# Mutating an antibody Fv against a protein adenylyltransferase

The target is a protein adenylyltransferase: MEMNKNNFKFKKTEIGLIPEDWEVVKYIKVLKKLKPILEREFKVSKIGLFGSVVRNEQSQDSDIDIIVEFSEPIGLKFVELAEFLEKKLGRKVDLVSSKGISPYIKPYIEKEVIYI

The starting Fv, with heavy chain (HC) and light chain (LC) each numbered sequentially: VH: EVQLVQSGAEVKKPGSSVKVSCKASGGTSRNYFNNWVRQAPGQGLEWMGGIVPLIRLINYAQKFQGRVTITADESTSTAYMELSSLRSEDTAVYFCARASITGSLRFPIWGQGTMVTVSS VL: QSVLTQPPSASGTPGLRVTISCSGSSSNIGGNGVNWYQHLPGTAPKLLIHSNNNRASGVPDRFSGSKSGTSASLAISGLQSEDEADYYCAAVDSSTGSIVFGGGTKLTVL

A model of the two together, with the target as the first chain:
């Protein structure tokens, strides 16, 4: 049995290859499975991971930083979405709407984001 | 409700360095853009650079590139600005200012300022 | 030599209106929102206006802003003695990725 820590396998993402043993890979897998629910129940058209988790720099207490786009406005369900994601990912989520990001900052987020 | 409290005034000799701190209170979000703006006597406001810890973004004004280092310690909610190779022209009040990473870029929150005097 | 150009001084009469101009270029004011700051000596700057014409929280409605092309203007109506201060316009400059300020306008209330 090969241990995942010593596995040289990589996962292709929009920002390049990442090692399969990185914590972010499990979040990608969970979010991919949730995509139909996110689209149907929360009107999510696009969802991505960014921040310390995509750089493998997270601590035990780090939030998972998530950027989302919606097909239509969802109002107060934004809070419900964050709570739903926290339950499914088993960790605090810092949820950010793509439309709400400062135009000055957004290009820098886009350089590291892993869209699902 | 968020307040930025800066370190105290400093007197420095030419050729030395200064490190100014800026501690945020009343806020817990690491989603901020912390900026440094200075004002030399008789001069206007001058942006030096800023940091977004969330995405490791650090931008420096070209004038200060190579002399300024901006860092942040998220565990203490404190940002730092270090200016090296000080000259008499660097005598100024140094402000930190915070912007949200959401909405339009603007500085609604400022520290009280730190006077740095560079003299022999 | 600030990137944004403001008159170095302006004066106004209590109760009347004064305007302060700010001139830039297509890479800053032309493409980005303009902010205005009030700076009283010995204090921190205070945000008055953001995104060209939106008042910041707690700013009286006698302060207003506008933008046309590569120029912006701050207007103060019902001028009060406490409005005597330095005023700075600011914007992102997309060509440098920097935040640029005007040279400041010293407003005197006579």
């Amino acid at each position: 049995m090969e241990m995942n820590k010593n596995n040289f396998k990589f996962k292709k993402t929009e920002i390049g290859l990442i090692p399969e043993d990185w914590e972010v890979v499990k979040y990608i897998k969970v979010l991919k499975k949730l995509k139909p629910i996110l689209e149907r129940e929360f009107k999510v058209s696009k969802i991505g991971l960014f921040g310390s988790v995509v750089r493998n720099e997270q601590s035990q207490d780090s939030d998972i930083d998530i950027i989302v786009e919606f097909s239509e406005p969802i109002g107060l369900k934004f809070v419900e979405l964050a709570e739903f994601l926290e339950k499914k990912l088993g960790r605090k989520v810092d949820l950010v709407s793509s439309k709400g990001i400062s135009p000055y900052i957004k290009p820098y987020i886009e350089k590291e984001v892993i869209y699902i | 409700e968020v307040q930025l409290v800066q370190s105290g005034a400093e007197v420095k000799k030419p050729g030395s360095s200064v490190k100014v701190s800026c501690k945020a209170s009343g806020g817990t979000s690491r989603n901020y853009f912390n900026n440094w703006v200075r004002q030399a006597p008789g001069q206007g406001l001058e942006w030096m650079g800023g940091i977004v810890p969330l995405i490791r973004l650090i931008n420096y004004a070209q004038k200060f590139q190579g002399r300024v280092t901006i860092t942040a310690d998220e565990s203490t909610s404190t940002a730092y600005m270090e200016l090296s190779s000080l000259r008499s022209e660097d005598t100024a009040v140094y402000f930190c200012a915070r912007a949200s990473i959401t909405g339009s870029l603007r500085f609604p929150i400022w520290g009280q300022g730190t006077m740095v005097t560079v003299s022999s | 030599q600030s990137v944004l150009t403001q008159p170095p001084s302006a004066s106004g009469t209590p109760g009347l209106r004064v305007t302060i101009s700010c001139s830039g270029s297509s890479s800053n004011i032309g493409g980005n929102g303009v902010n205005w700051y009030q700076h009283l000596p010995g204090t921190a700057p205070k945000l008055l206006i953001h995104s060209n014409n939106n008042r910041a929280s707690g700013v009286p409605d006698r302060f207003s802003g506008s933008k046309s092309g590569t120029s912006a203007s701050l207007a103060i109506s019902g001028l009060q003695s406490e409005d005597e201060a330095d005023y700075y316009c600011a914007a992102v400059d997309s060509s440098t990725g920097s935040i640029v300020f005007g040279g400041g306008t010293k407003l005197t209330v006579l």

All structures and binding effects described here are computed rather than measured.

## 1. HC F33W + R56W + I101T

With HC F33W + R56W + I101T, predicted affinity decreases sharply. Originally, HC F33 rests against target Y104 and I105, HC R56 forms a salt bridge with target E57, and HC I101 touches target I105 while pairing backbones with target S102. The variant cannot be placed reliably, so its contacts offer no explanation and no single mutation can be blamed. The starting Fv remains the running best.

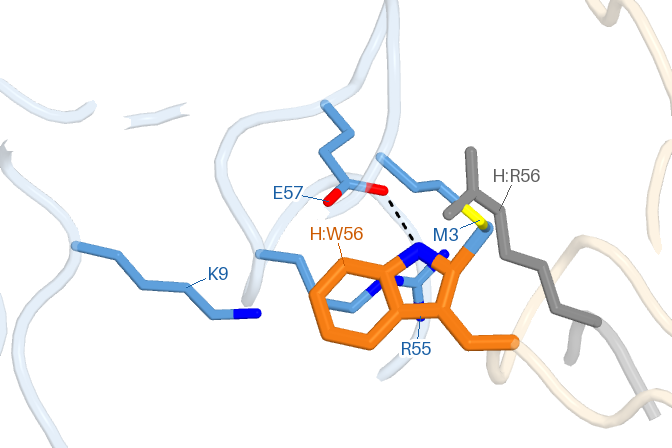
HC R56W near target M3, K9, R55 and E57, with the old side chain gray, the new one orange and target residues blue. Each close-up shows one of several predicted models, with close polar atoms joined by dashes; the text counts only contacts that most of the models share.

## 2. HC F33I

HC F33I alone ranks lower than the running best and is dropped. Again, the modelled binding geometry is uncertain. The flat ring of this CDR-H1 phenylalanine may fit target Y104 and I105 better than a branched aliphatic side chain does.

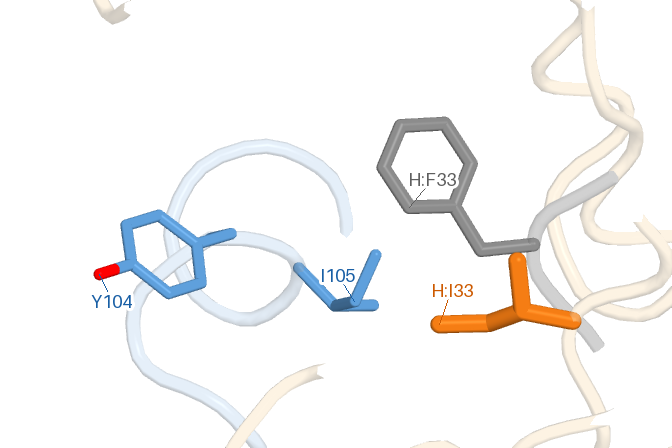
HC F33I beside target Y104 and I105.

## 3. HC P108E

HC P108E is predicted to boost binding and becomes the running best. Neither proline nor glutamate at this CDR-H3 position keeps a steady contact with the target, so contacts do not explain the gain. Removing proline's backbone constraint might let the loop settle differently.

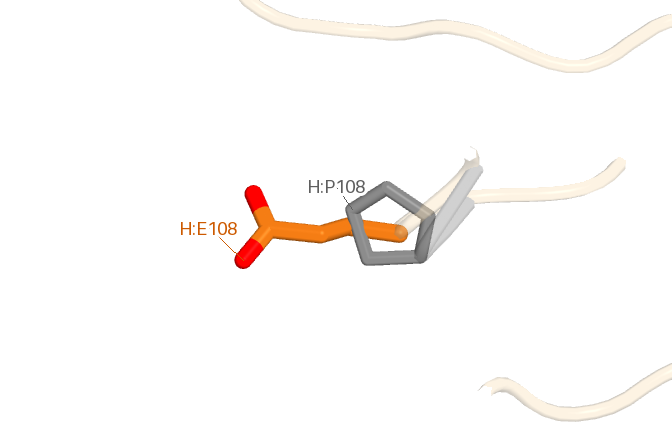
HC P108E, with no target residue close enough to draw.

## 4. HC L54A + I58V

The modelled interaction gets weaker with HC L54A + I58V, and neither mutation is kept. In CDR-H2, alanine preserves the backbone hydrogen bond from HC 54 to target R55 but loses leucine's packing against target F50. HC 58 has no lasting target contact in either form. Lost hydrophobic packing is a plausible cause, and new CDR-H1 contacts with target D65 and D94 do not make up the deficit.

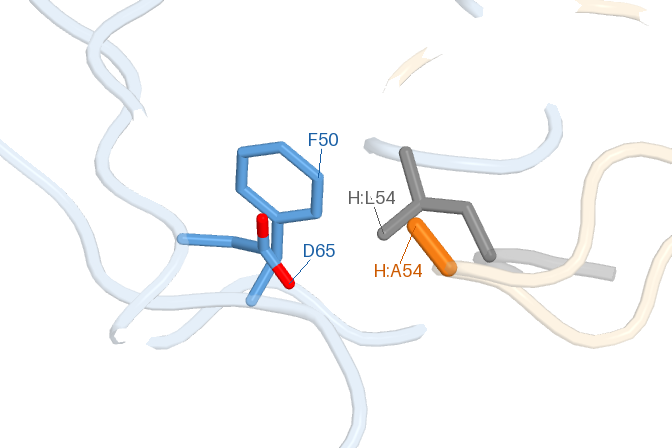
HC L54A beside target F50 and D65.

## 5. HC N31S + F33Y

HC N31S + F33Y has a strongly negative predicted effect, leaving the running best unchanged. HC N31 hydrogen-bonds to D94 on a target strand, whereas the shorter serine hardly reaches it. HC Y33 still lies against target Y104, as phenylalanine does. The cost could come from the missing hydrogen bond, from accommodating tyrosine's hydroxyl, or from both.

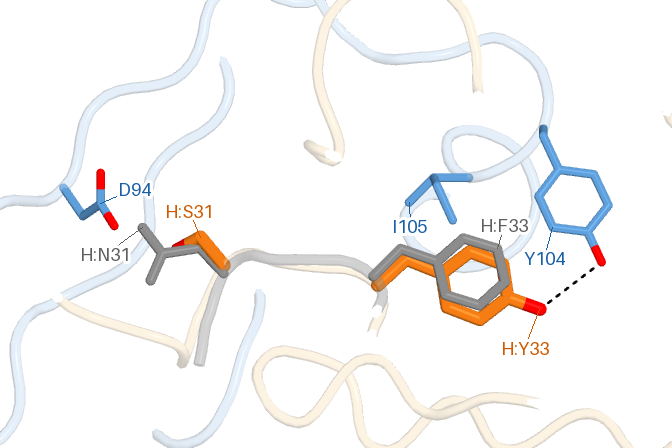
HC N31S + F33Y with target D94, Y104 and I105.

## 6. HC N31Q + N34L + L54V

Predicted affinity increases with HC N31Q + N34L + L54V, and all three join HC P108E in the running best. One methylene longer than asparagine, HC Q31 hydrogen-bonds to target D65 and the backbone of target D94, and packs against target D94 and V96. HC V54 retains the contacts with target F50 and R55 and also meets target D65. HC 34 makes no steady target contact before or after.

Nearby, HC S29 and the HC R30 backbone gain hydrogen bonds to target D94, although HC R30 loses its salt bridge with target D65. Glutamine's reach may suit this acidic patch, but the credit belongs to the combination.

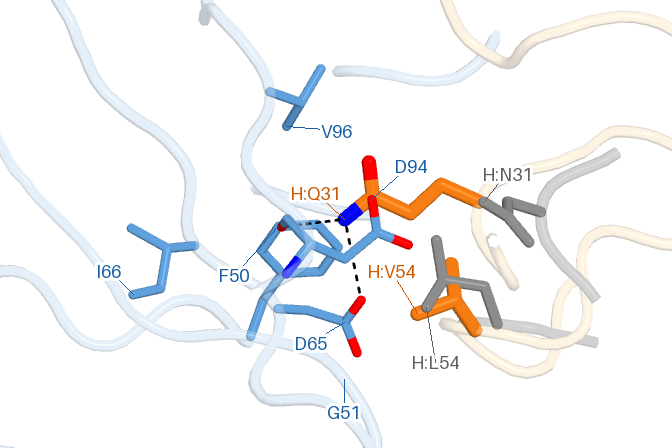
HC N31Q + L54V among target F50, G51, D65, I66, D94 and V96.

## 7. HC N59L + HC L105D + LC G97R

HC N59L + HC L105D + LC G97R leaves predicted affinity about the same and is not carried forward. HC L59 exchanges asparagine's hydrogen bond to target Y104 for packing against target Y104 and Y108. LC R97 keeps its backbone bond to target Y104 and adds a hydrogen bond to target Y108. HC D105, however, gives up leucine's contacts with target S102, Y104 and I105. Gains and losses may cancel.

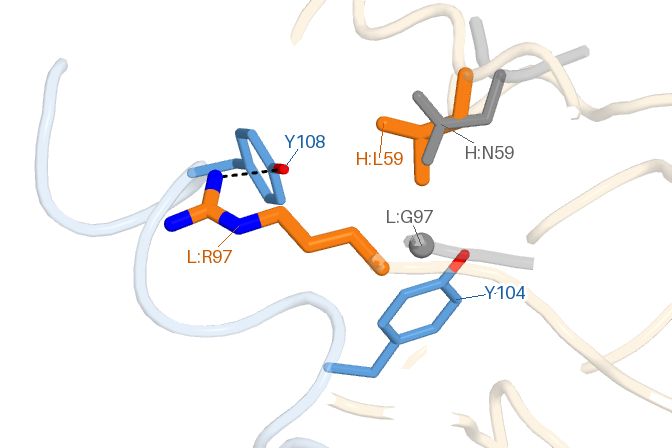
HC N59L + LC G97R beside target Y104 and Y108.

## 8. HC T28M + R30Q

HC T28M + R30Q ranks about level with the running best, which stays in place. Either residue at HC 28 only grazes target D63. HC R30 hydrogen-bonds to target S62 and, through its backbone, to target D94, while glutamine merely brushes the latter. These bonds appear dispensable, perhaps because water can satisfy the same groups.

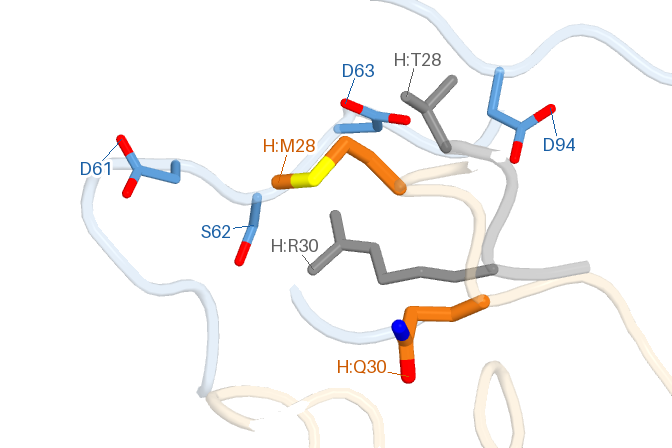
HC T28M + R30Q near target D61, S62, D63 and D94.

## 9. LC G97I

The predicted effect of LC G97I is roughly neutral, and glycine is retained. This CDR-L3 position loses its backbone hydrogen bond to target Y104, and isoleucine makes only marginal contact with target Y108. That bond therefore seems to contribute little on balance.

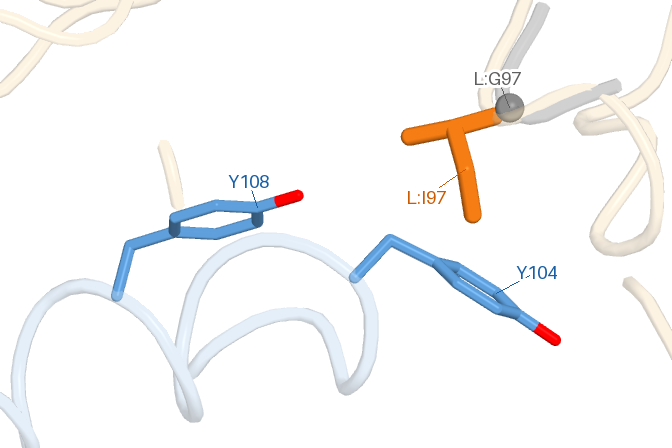
LC G97I beside target Y104 and Y108.

## 10. HC T102W

HC T102W is predicted to diminish binding greatly and is discarded. Threonine in CDR-H3 sits against target G100, and tryptophan extends that footprint to target V96 and S97. Meanwhile, HC Q31 loses contact with target V96, HC L105 with target S102, and the HC R30 backbone its bond to target D94. The bulky indole may displace its neighbours, so a larger footprint for one residue need not improve the whole interface.

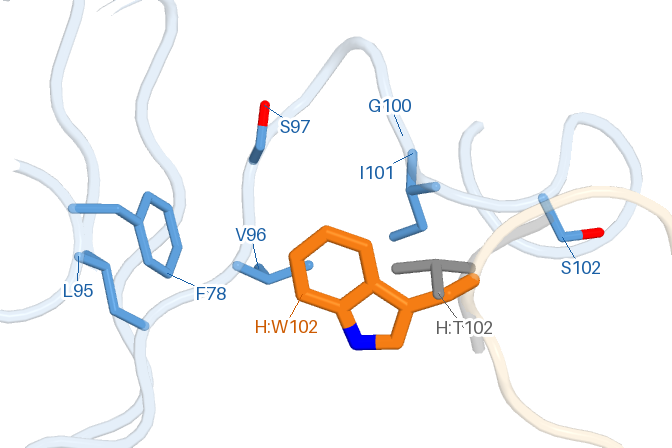
HC T102W among target F78, L95, V96, S97, G100, I101 and S102.

## 11. HC N59K + L105I

With HC N59K + L105I, the modelled interaction gets stronger, making this variant the running best. HC K59 replaces a hydrogen bond to target Y104 with packing against target Y104 and Y108 and a hydrogen bond to the latter. Lysine plausibly suits these tyrosines because its hydrocarbon stem can lie along the rings while its amino group donates a bond.

HC I105 still touches target S102 and Y104 but lacks leucine's contact with target I105, and HC Q31 no longer packs against target V96. The contacts point toward lysine as the contributor, although neither mutation is tested alone.

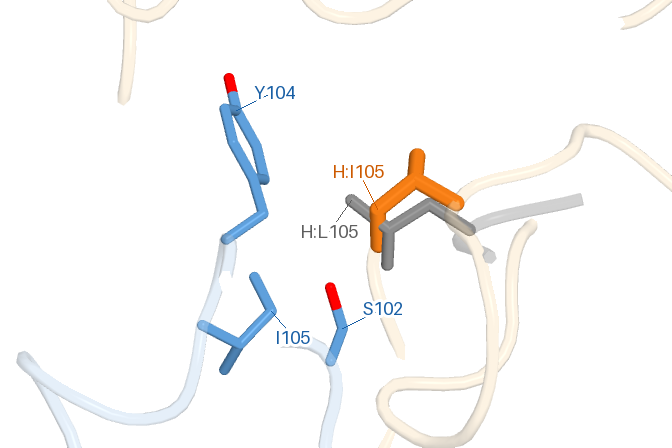
HC L105I beside target S102, Y104 and I105.

## 12. HC I55T

Predicted affinity decreases with HC I55T, so isoleucine stays. HC I55 nestles among target F50, Y108, I109 and E112, where a loop meets a helix. Of these, threonine reaches only target I109. It is probably too small and polar for this largely hydrophobic site.

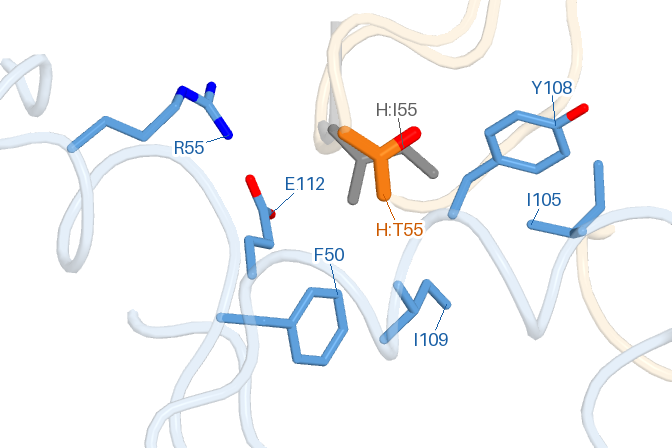
HC I55T among target F50, R55, I105, Y108, I109 and E112.

## 13. HC Q31R + R56K

HC Q31R + R56K ranks lower and is set aside. HC R31 forms a salt bridge with target D94 and bonds to the backbone of target L95, but glutamine's hydrogen bonds disappear, as do those from HC S29 and R30 to target D94. HC K56 behaves like arginine, pairing with target E57 while lying against the like-charged target R55. Disruption around HC 31 is thus the likelier cause: a complementary charge may not repay the loss of a hydrogen-bond network.

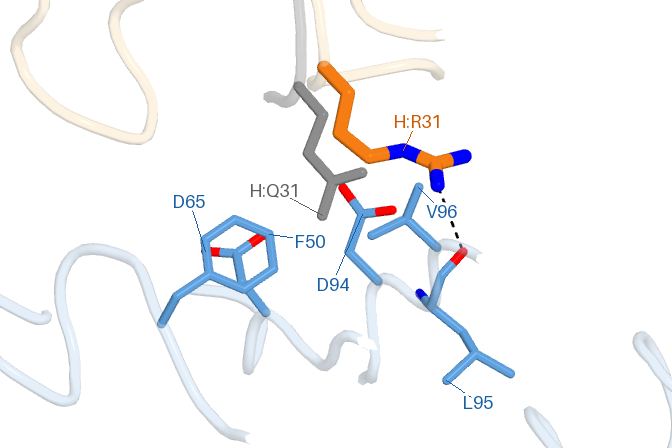
HC Q31R near target F50, D65, D94, L95 and V96.

## 14. HC I55F + I105E

The modelled interaction gets much weaker with HC I55F + I105E, and the running best stands. HC F55 keeps isoleucine's partners and adds target I105. HC E105 hydrogen-bonds to target S102 and still meets target Y104, while HC R30 loses its backbone bond to target D94. These contacts do not readily explain so large a drop. Crowding by the ring or partial burial of the carboxylate could contribute.

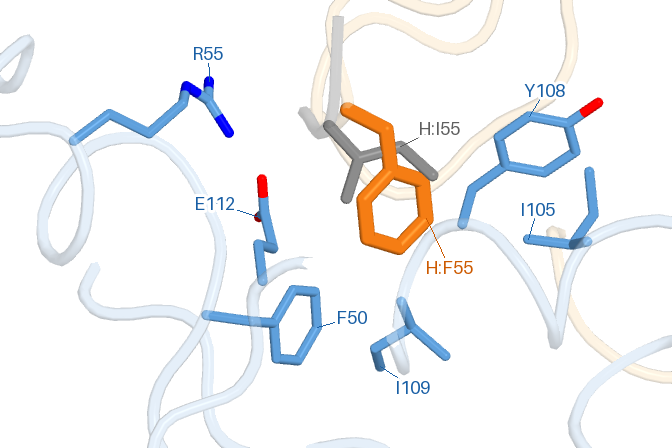
HC I55F among target F50, R55, I105, Y108, I109 and E112.

## 15. HC I101A

For HC I101A, the predicted effect is negative, and the mutation is not kept. The backbone pairing with target S102 survives, but alanine loses the packing against target I105. Although HC V52 now touches that residue and HC Q31 regains target V96, the larger hydrophobic side chain at HC 101 appears to matter.

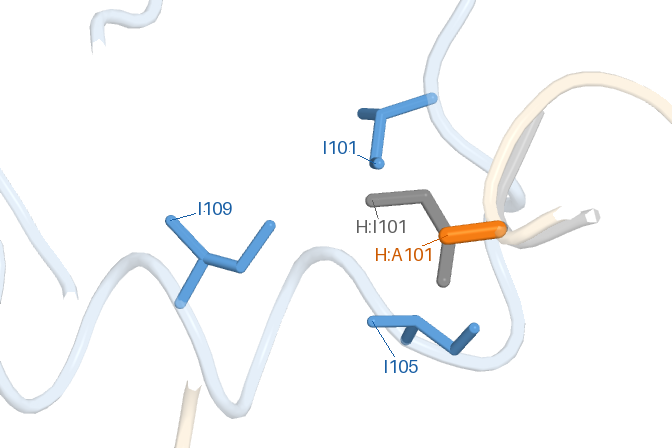
HC I101A beside target I101, I105 and I109.

## 16. HC T28S

Predicted affinity is essentially unchanged by HC T28S, and threonine remains. Both side chains only skim target D63, consistent with a tolerant position at the interface rim. An added contact between HC F33 and target I105 brings no evident benefit.

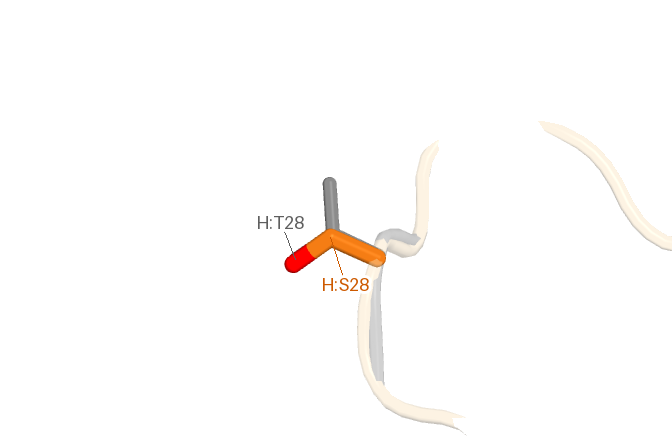
HC T28S, with no target residue near enough to draw.

## The final design and what the predictions favor

The overall best is variant 11, which carries HC N31Q + N34L + L54V + N59K + L105I + P108E and an unchanged LC. It ranks far higher than the starting Fv, and its interface is modelled with confidence.

Final sequences: VH: EVQLVQSGAEVKKPGSSVKVSCKASGGTSRQYFLNWVRQAPGQGLEWMGGIVPVIRLIKYAQKFQGRVTITADESTSTAYMELSSLRSEDTAVYFCARASITGSIRFEIWGQGTMVTVSS VL: QSVLTQPPSASGTPGLRVTISCSGSSSNIGGNGVNWYQHLPGTAPKLLIHSNNNRASGVPDRFSGSKSGTSASLAISGLQSEDEADYYCAAVDSSTGSIVFGGGTKLTVL

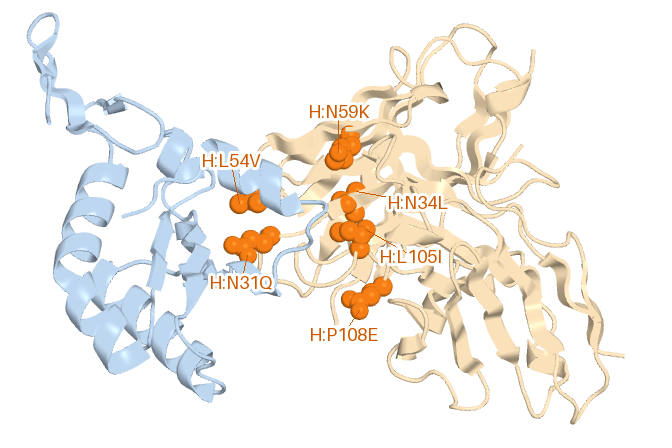
The whole final complex, with the target pale blue, the binder pale orange and side chains that differ from the start as orange spheres.

At target D65 and D94, the predictions favor a hydrogen-bond network built around glutamine at HC 31. The hydrophobic surface spanning target F50, I105 and I109 appears to suit medium-sized aliphatic residues: valine or leucine at HC 54, and isoleucine at HC 55 and HC 101. Around target Y104 and Y108, the favored combination is phenylalanine at HC 33, lysine at HC 59 and isoleucine at HC 105.

The best model also retains the salt bridge from HC R56 to target E57 and the backbone bonds from HC I101 and G103 to target S102 and G100. Glutamate is favored over proline at HC 108 despite lacking steady contact, while HC 28, HC 30 and LC 97 tolerate the substitutions tried.

The predictions argue against shrinking HC 55 or HC 101, replacing the HC 33 ring with isoleucine, or placing tryptophan at HC 102. Serine or arginine at HC 31, larger aromatics at HC 33, alanine at HC 54, phenylalanine at HC 55 and glutamate at HC 105 also warrant caution, though each is seen only alongside other mutations.